# A helical minibinder against the fluoride channel FluC

A tryptophan, flanked by leucine, isoleucine and phenylalanine side chains, marks one end of a largely helical site on FluC, a fluoride-specific ion channel from an Anaerolineales bacterium. The binder has 63 residues and forms two helices joined by a loop. All structures and effects described here come from computation, and none has been measured experimentally.

Target sequence: MQPYLAVAAGGAIGATLRFAVAQFTLNRWGSNLPWGTLAVNLVGSLLIGLCWQLFEKWQISPNQRVFLFVGIFGGFTTFSSYALESLRLLQEGRLQIGLIYMVGSNLGGLTAVFLGYLIGRLLAR

Starting binder sequence: DILLEIFKKILKFKLKILKEIEKEAENSKNKEAVKFAVDQQKELTKESLKVLEEYEKEEKENQ

This is the structural model for those sequences.
């Protein structure tokens, strides 16, 4: 019962932040590329890497773990939207842009997790 | 065409690396956090492969 409430609360926060990022990027940079999806996935990956190191230093309870990872990060990141947007770019005949987006998301995601890990390592000493 | 095949090979290689990282993390104090991060990257990779396969299937049907 308690873990479900932690996930629900974190998910509400994460999903709301994802929506805010999506609206901001749409208003600022338009809809030519899915900047919102890219942003939330890259930032989410960075924060996940960061928390990877902070877990070792801080003894976080099981409810705090699911709140943060399953809830906030799970709600904030989106891979189903990534897949739909990627497929639409390819189907619209924008093959080069679609592939660049997909390569960028995959490479960027790995880089962001690694950078978050390094930053967390520095902070944790 | 050739770019799609290269990208698919890179994605499959990424999955291999992620599986190795997960195995190394079994002895880590942070194995739960590592597993979450690895699962996120696996999902991204699998979704990317699905997108490429769906696109190739549609191209064949339109020929």
């Amino acid at each position: 019962m308690q873990p479900y409430l932690a996930v629900a609360a974190g998910g509400a926060i994460g999903a709301t932040l994802r929506f805010a990022v999506a609206q901001f990027t749409l208003n600022r940079w338009g809809s030519n590329l899915p900047w919102g999806t890219l942003a939330v996935n890259l930032v989410g990956s960075l924060l996940i890497g960061l928390c990877w190191q902070l877990f070792e230093k801080w003894q976080i309870s099981p409810n705090q773990r699911v709140f943060l990872f399953v809830g906030i990060f799970g709600g904030f990141t989106t891979f189903s939207s990534y897949a739909l947007e990627s497929l639409r770019l390819l189907q619209e005949g924008r093959l080069q842009i679609g592939l660049i987006y997909m390569v960028g998301s995959n490479l960027g995601g790995l880089t962001a997790v690694f950078l978050g890990y390094l930053i967390g390592r520095l902070l944790a000493r | 065409d050739i770019l799609l095949e290269i990208f698919k090979k890179i994605l499959k290689f990424k999955l291999k690396i992620l599986k190795e990282i997960e195995k190394e993390a079994e002895n880590s104090k942070n194995k739960e956090a590592v597993k979450f991060a690895v699962d996120q990257q696996k999902e991204l990779t699998k979704e990317s492969l699905k997108v490429l396969e769906e696109y190739e299937k549609e191209e064949k049907e339109n020929q």

Each mutant is compared with the parent sequence, the best design up to that point. Replacements are always in the binder.

## K14E and A37P

K14, in helix 1, hydrogen-bonds to target N106, while A37, in helix 2, grazes target I48, W52 and V113. With K14E and A37P, predicted affinity decreases sharply, and the complex cannot be modelled reliably. Proline may distort the helix, and glutamate cannot donate lysine's hydrogen bond, so either could be responsible.

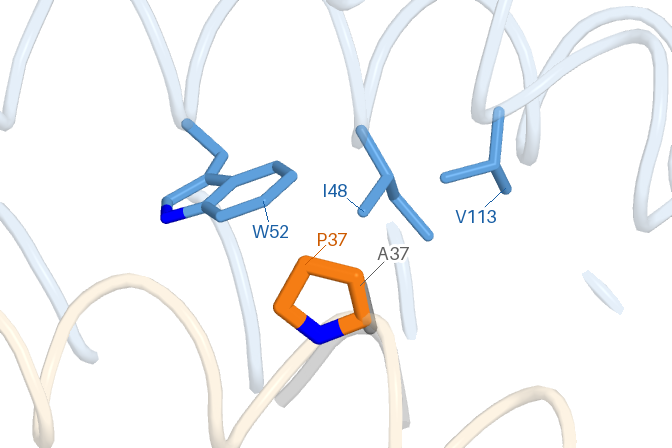
A37P near target I48, W52 and V113, with the old side chain gray, the new one orange and target residues blue, as in all close-ups. The close-ups each come from a single predicted structure, whose polar contacts are dashed; the discussion ignores those that don't recur across predictions.

## Y55H

Y55, late in helix 2, rests against target L90 and L95. Y55H leaves predicted affinity about the same. Histidine reaches only L90, suggesting that a smaller ring suffices, but the parent sequence stays.

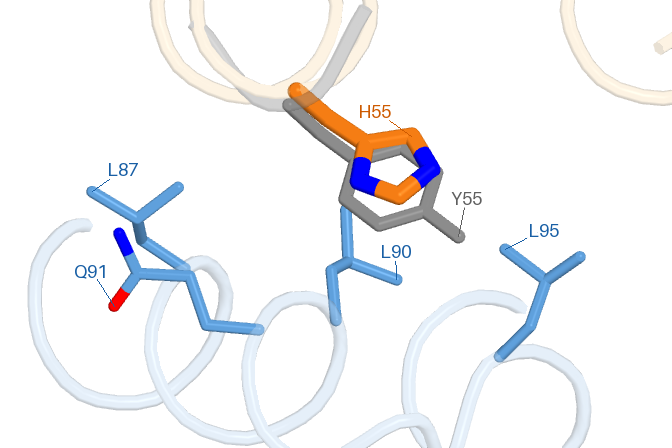
Y55H beside target L87, L90, Q91 and L95.

## Q41T and L52W

In helix 2, Q41 touches target L110 and L52 touches target M102. Q41T with L52W causes a large decrease in predicted affinity. No dependable binding mode emerges: threonine may be too short, tryptophan too bulky, or both.

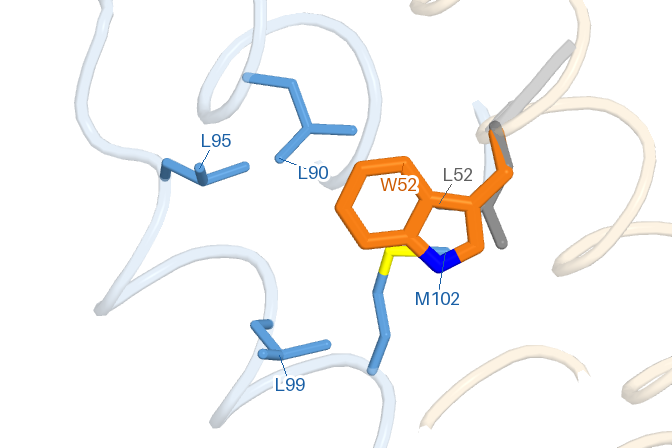
L52W beside target L90, L95, L99 and M102.

## L3M and F7L

Early in helix 1, L3 only brushes target L99, and F7 lies against target M102 and V103. Predicted affinity increases with L3M and F7L, and this mutant becomes the parent sequence. M3 now settles onto L99, while L7 keeps both of phenylalanine's partners. Flexible aliphatic side chains may fit this hydrophobic patch better, though the individual contributions are unknown.

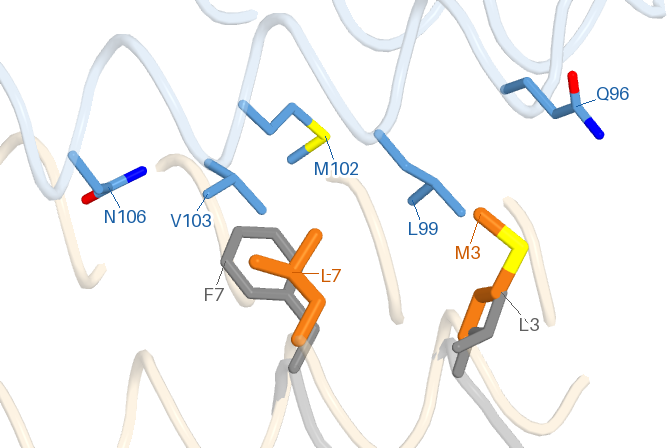
L3M and F7L with target Q96, L99, M102, V103 and N106.

## E54K and K57E

Near the end of helix 2, E54 touches target L87, and K57 has no persistent partner. Swapping their charges through E54K and K57E has little effect on predicted affinity, and the swap is not kept. K54 still meets L87, so this contact probably depends on the side chain's carbons more than its charge.

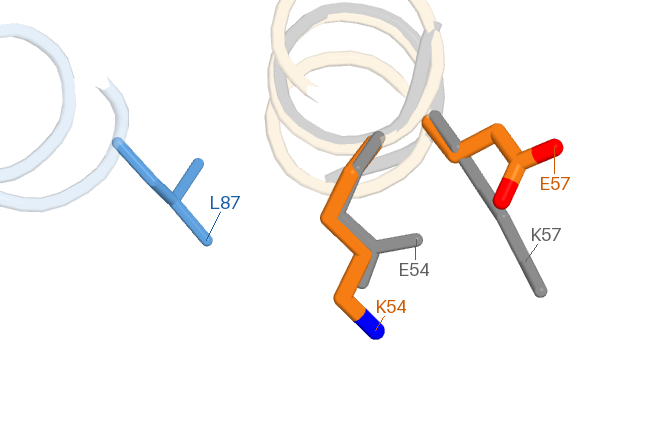
E54K and K57E with target L87.

## L44E and E54V

L44, midway along helix 2, contacts target F79, Y82 and N106, while E54 contacts target L87. L44E with E54V increases predicted affinity, and both are carried forward. E44 retains leucine's partners and adds a hydrogen bond to target S105, V54 stays on L87, and binder I10 gains target V103 and L107. The pair plausibly matches polar to polar and nonpolar to nonpolar, but neither replacement is tested alone.

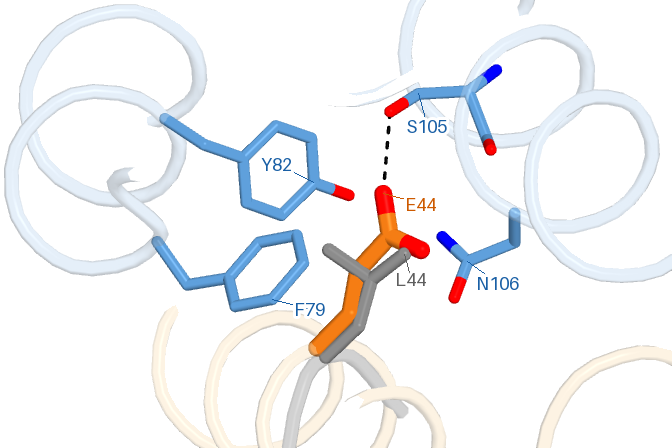
L44E among target F79, Y82, S105 and N106.

## V34G

V34, early in helix 2, sits against target W52. On replacement with glycine, predicted affinity increases, and V34G joins the parent sequence. G34 itself hardly meets W52, but binder I21 and A25 now reach it, and I17 reaches target L110. Removing the side chain apparently lets helix 1 close in on the target, outweighing glycine's usual cost in a helix.

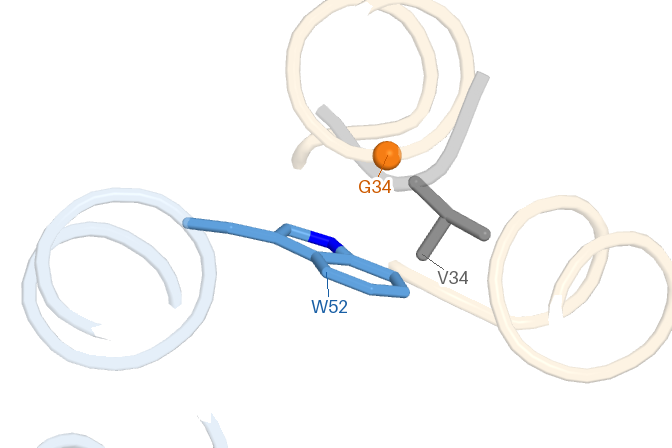
V34G next to target W52.

## L4E and L11W

In helix 1, L4 contacts target L99 and L11 contacts target N106. Predicted affinity decreases for the L4E and L11W mutant, which is dropped. W11 touches target M102 and hydrogen-bonds to N106, but E4 loses L99, and binder L7 loses M102. Charge at a hydrophobic patch and crowding by tryptophan are both possible causes.

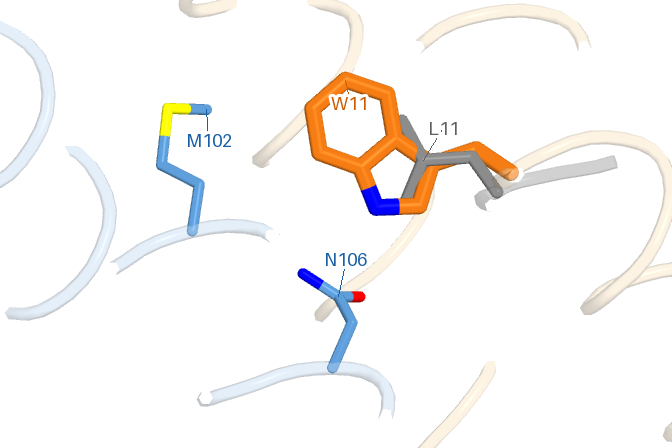
L11W beside target M102 and N106.

## Q41N

In the parent sequence, Q41 hydrogen-bonds to target S45 and the backbone of L110, and lies against G109 and V113. Shortening it to asparagine decreases predicted affinity, so glutamine stays. N41 makes neither hydrogen bond and only skims the surface. The same amide, one methylene shorter, seems unable to span the gap.

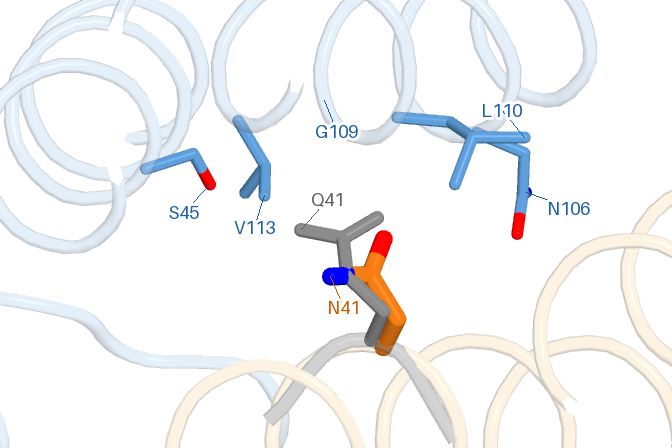
Q41N with target S45, N106, G109, L110 and V113.

## A33I and Q40N

In helix 2, A33 touches target W52 and F69, while Q40 hydrogen-bonds to target S45 and contacts I48 and F79. Predicted affinity is essentially unchanged by A33I and Q40N, and neither is adopted. I33 additionally reaches target F55 and R65, and N40 trades S45 for a hydrogen bond to target T77. The contacts do not explain why the extra packing brings no gain.

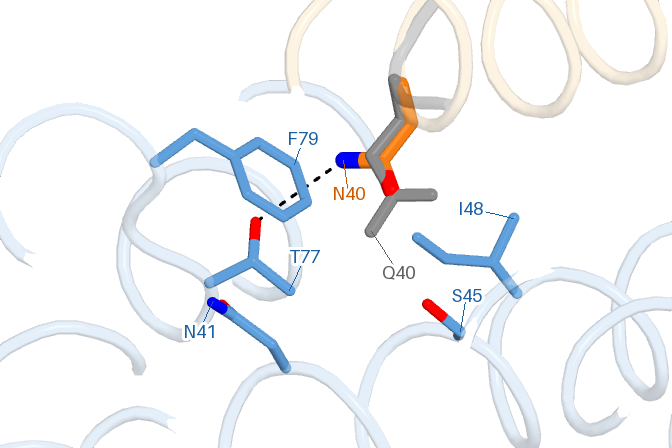
Q40N among target N41, S45, I48, T77 and F79.

## I17M and F36M

I17, in helix 1, touches target L110, and F36, in helix 2, nestles among target I48, F69, V70 and F73. I17M with F36M brings a decrease in predicted affinity. M17 keeps its partner, whereas M36 retains only F69. The likelier cause is therefore the loss of a broad aromatic ring from this hydrophobic cluster.

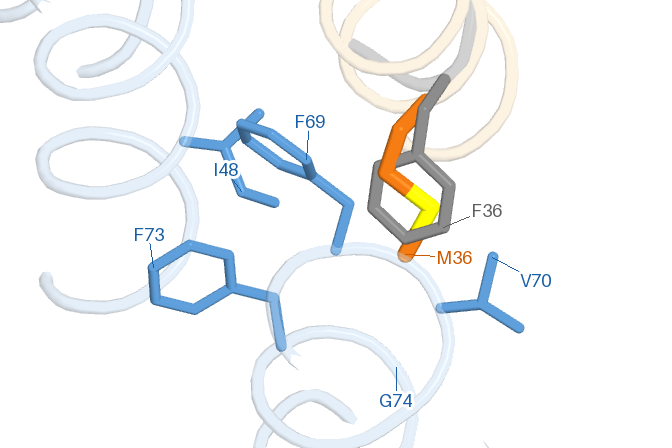
F36M with target I48, F69, V70, F73 and G74.

## L11F and A37F

L11 contacts target N106, and A37 now lies against target W52. With phenylalanine at both positions, predicted affinity decreases greatly. F11 adds target M102, and F37 leaves W52 for target I48 and V113, while binder M3, L7 and I10 each lose contact with part of the target. The rings may wedge the binder out of its close fit.

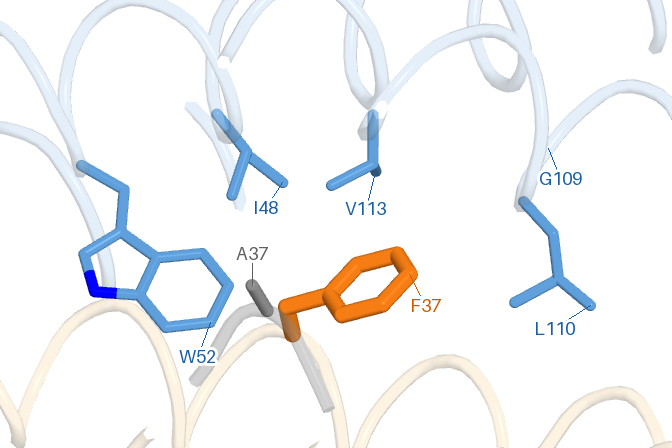
A37F with target I48, W52, G109, L110 and V113.

## E32D and A33I

At the start of helix 2, E32 touches target R65, and A33 touches target W52 and F69. E32D with A33I makes no appreciable difference to predicted affinity, so the parent sequence stands. D32 forms a salt bridge with R65, and I33 again reaches target F55. Such contacts at the rim of the site may be worth little.

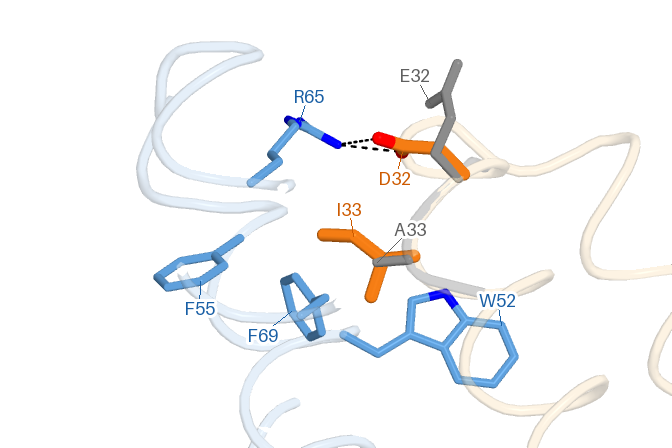
E32D and A33I with target W52, F55, R65 and F69.

## I10F and Q40N

I10, in helix 1, contacts target V103 and L107, while Q40 bonds to target S45 beside I48 and F79. Predicted affinity holds steady with I10F and Q40N, which are not retained. F10 exchanges V103 for target N106, and N40 again bonds to target T77 while keeping I48 and F79. Either amide seems able to serve at position 40.

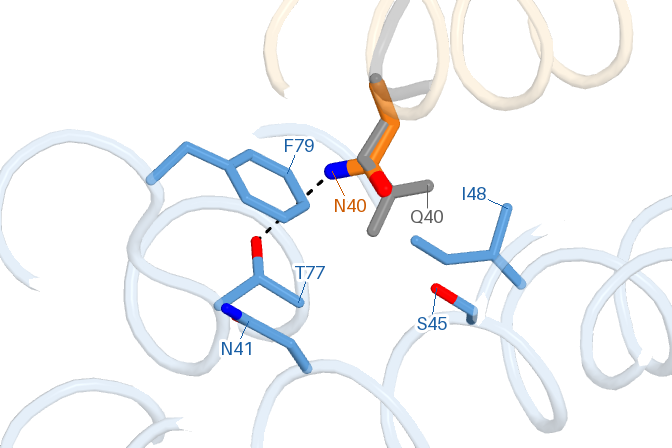
Q40N with target N41, S45, I48, T77 and F79.

## G34F and Q40T

G34 makes only glancing contact with target W52, and Q40 engages target S45, I48 and F79. G34F with Q40T decreases predicted affinity by a wide margin. F34 lies on W52, but the helix 1 contacts gained with V34G disappear, and T40 keeps only F79. This fits a need for empty space at position 34, although threonine may share the blame.

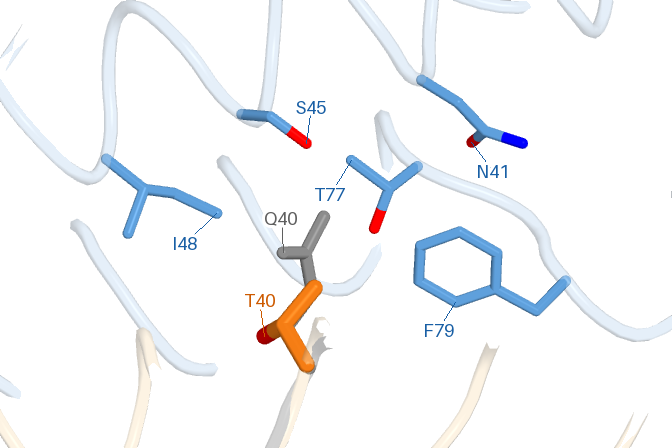
Q40T among target N41, S45, I48, T77 and F79.

## F36Y and Y55E

F36 sits among target I48, F69, V70 and F73, and Y55 covers target L90 and L95. A steep decrease in predicted affinity follows F36Y and Y55E, and the binder's placement becomes uncertain. Each replacement brings a polar group into a hydrophobic patch, and their effects cannot be separated.

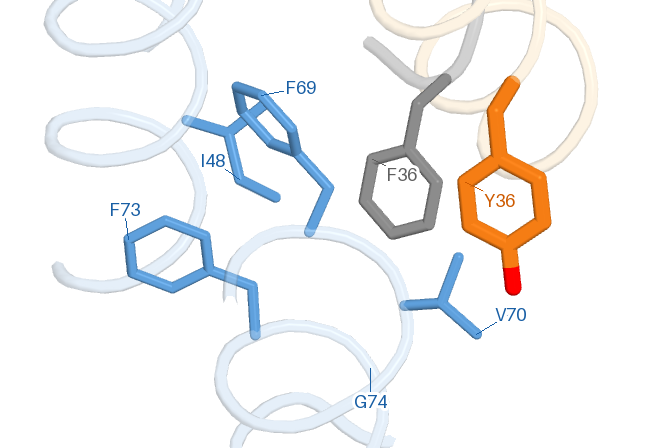
F36Y with target I48, F69, V70, F73 and G74.

## E47K and E58D

In helix 2, E47 contacts target F79 and A83, and E58 hydrogen-bonds to target Q91. Predicted affinity stays level with E47K and E58D, and neither is kept. K47 holds the same partners and adds target S80, while D58 preserves the hydrogen bond. Charge at position 47 appears unimportant.

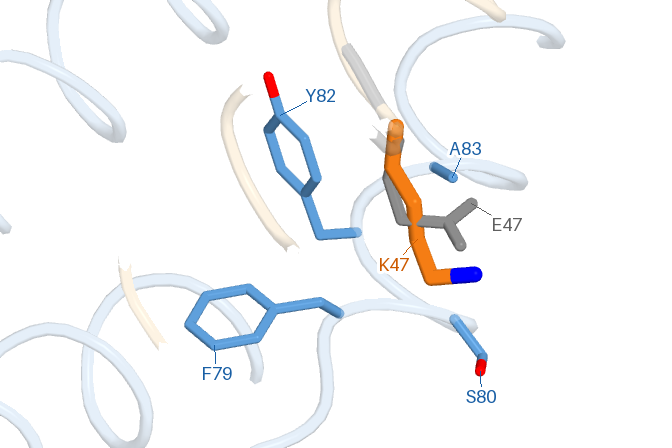
E47K beside target F79, S80, Y82 and A83.

## E47N and Y55F

E47 lies against target F79 and A83, and Y55 against target L90 and L95. E47N with Y55F leaves predicted affinity much as it is, and the parent sequence remains. N47 hydrogen-bonds to the F79 backbone and touches A83, while binder F55 keeps both leucines. The tyrosine hydroxyl thus seems dispensable.

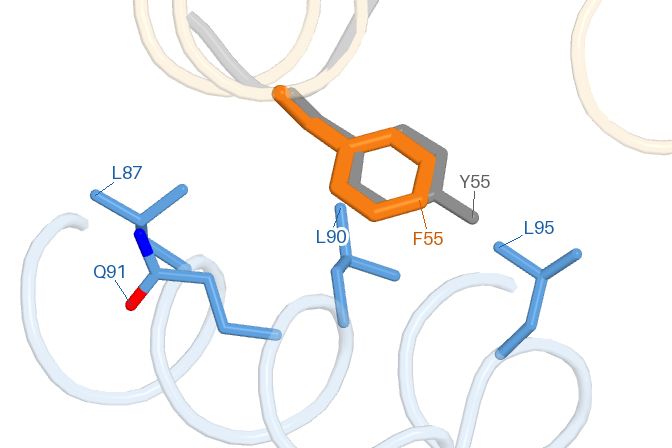
Y55F beside target L87, L90, Q91 and L95.

## The resulting design

The best design carries L3M, F7L, V34G, L44E and E54V. Its interface is modelled with confidence, and its predicted affinity is far above that of the starting binder.

Final binder sequence: DIMLEILKKILKFKLKILKEIEKEAENSKNKEAGKFAVDQQKEETKESLKVLEVYEKEEKENQ

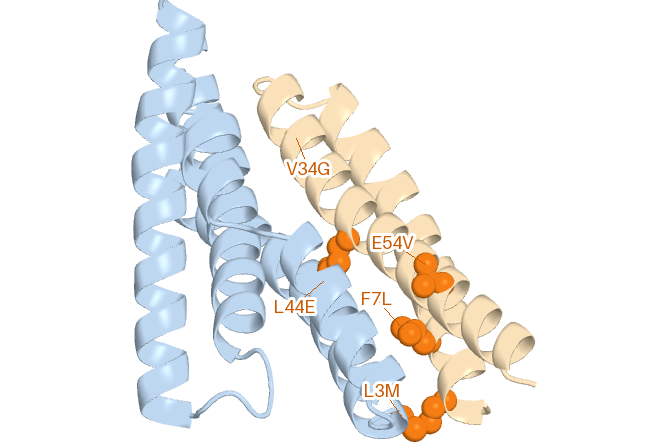
The whole final complex, with the target pale blue, the binder pale orange and side chains that differ from the start as orange spheres.

## What the target wants from a binder

The predictions favor room around target W52: glycine at binder position 34 and alanine at 37, with I21 and A25 closing in from helix 1. They also favor phenylalanine at 36 for the cluster around target F69, and aliphatic residues at 3, 4 and 7 along target L99 to V103. The polar centre is best served by glutamine at 41, reaching target S45 and the L110 backbone, an amide at 40, and probably glutamate at 44 for target S105. A ring at 55 suits target L90, while positions 32, 33, 47, 54 and 58 tolerate some variation.

The clearest thing to avoid is shortening Q41. Evidence from paired replacements also argues against large aromatics at 11, 34, 37 and 52, proline at 37, methionine or tyrosine at 36, threonine at 40, and glutamate at 4, 14 or 55. Overall, the predictions reward a close fit of both helices more than extra contacts from any one larger side chain.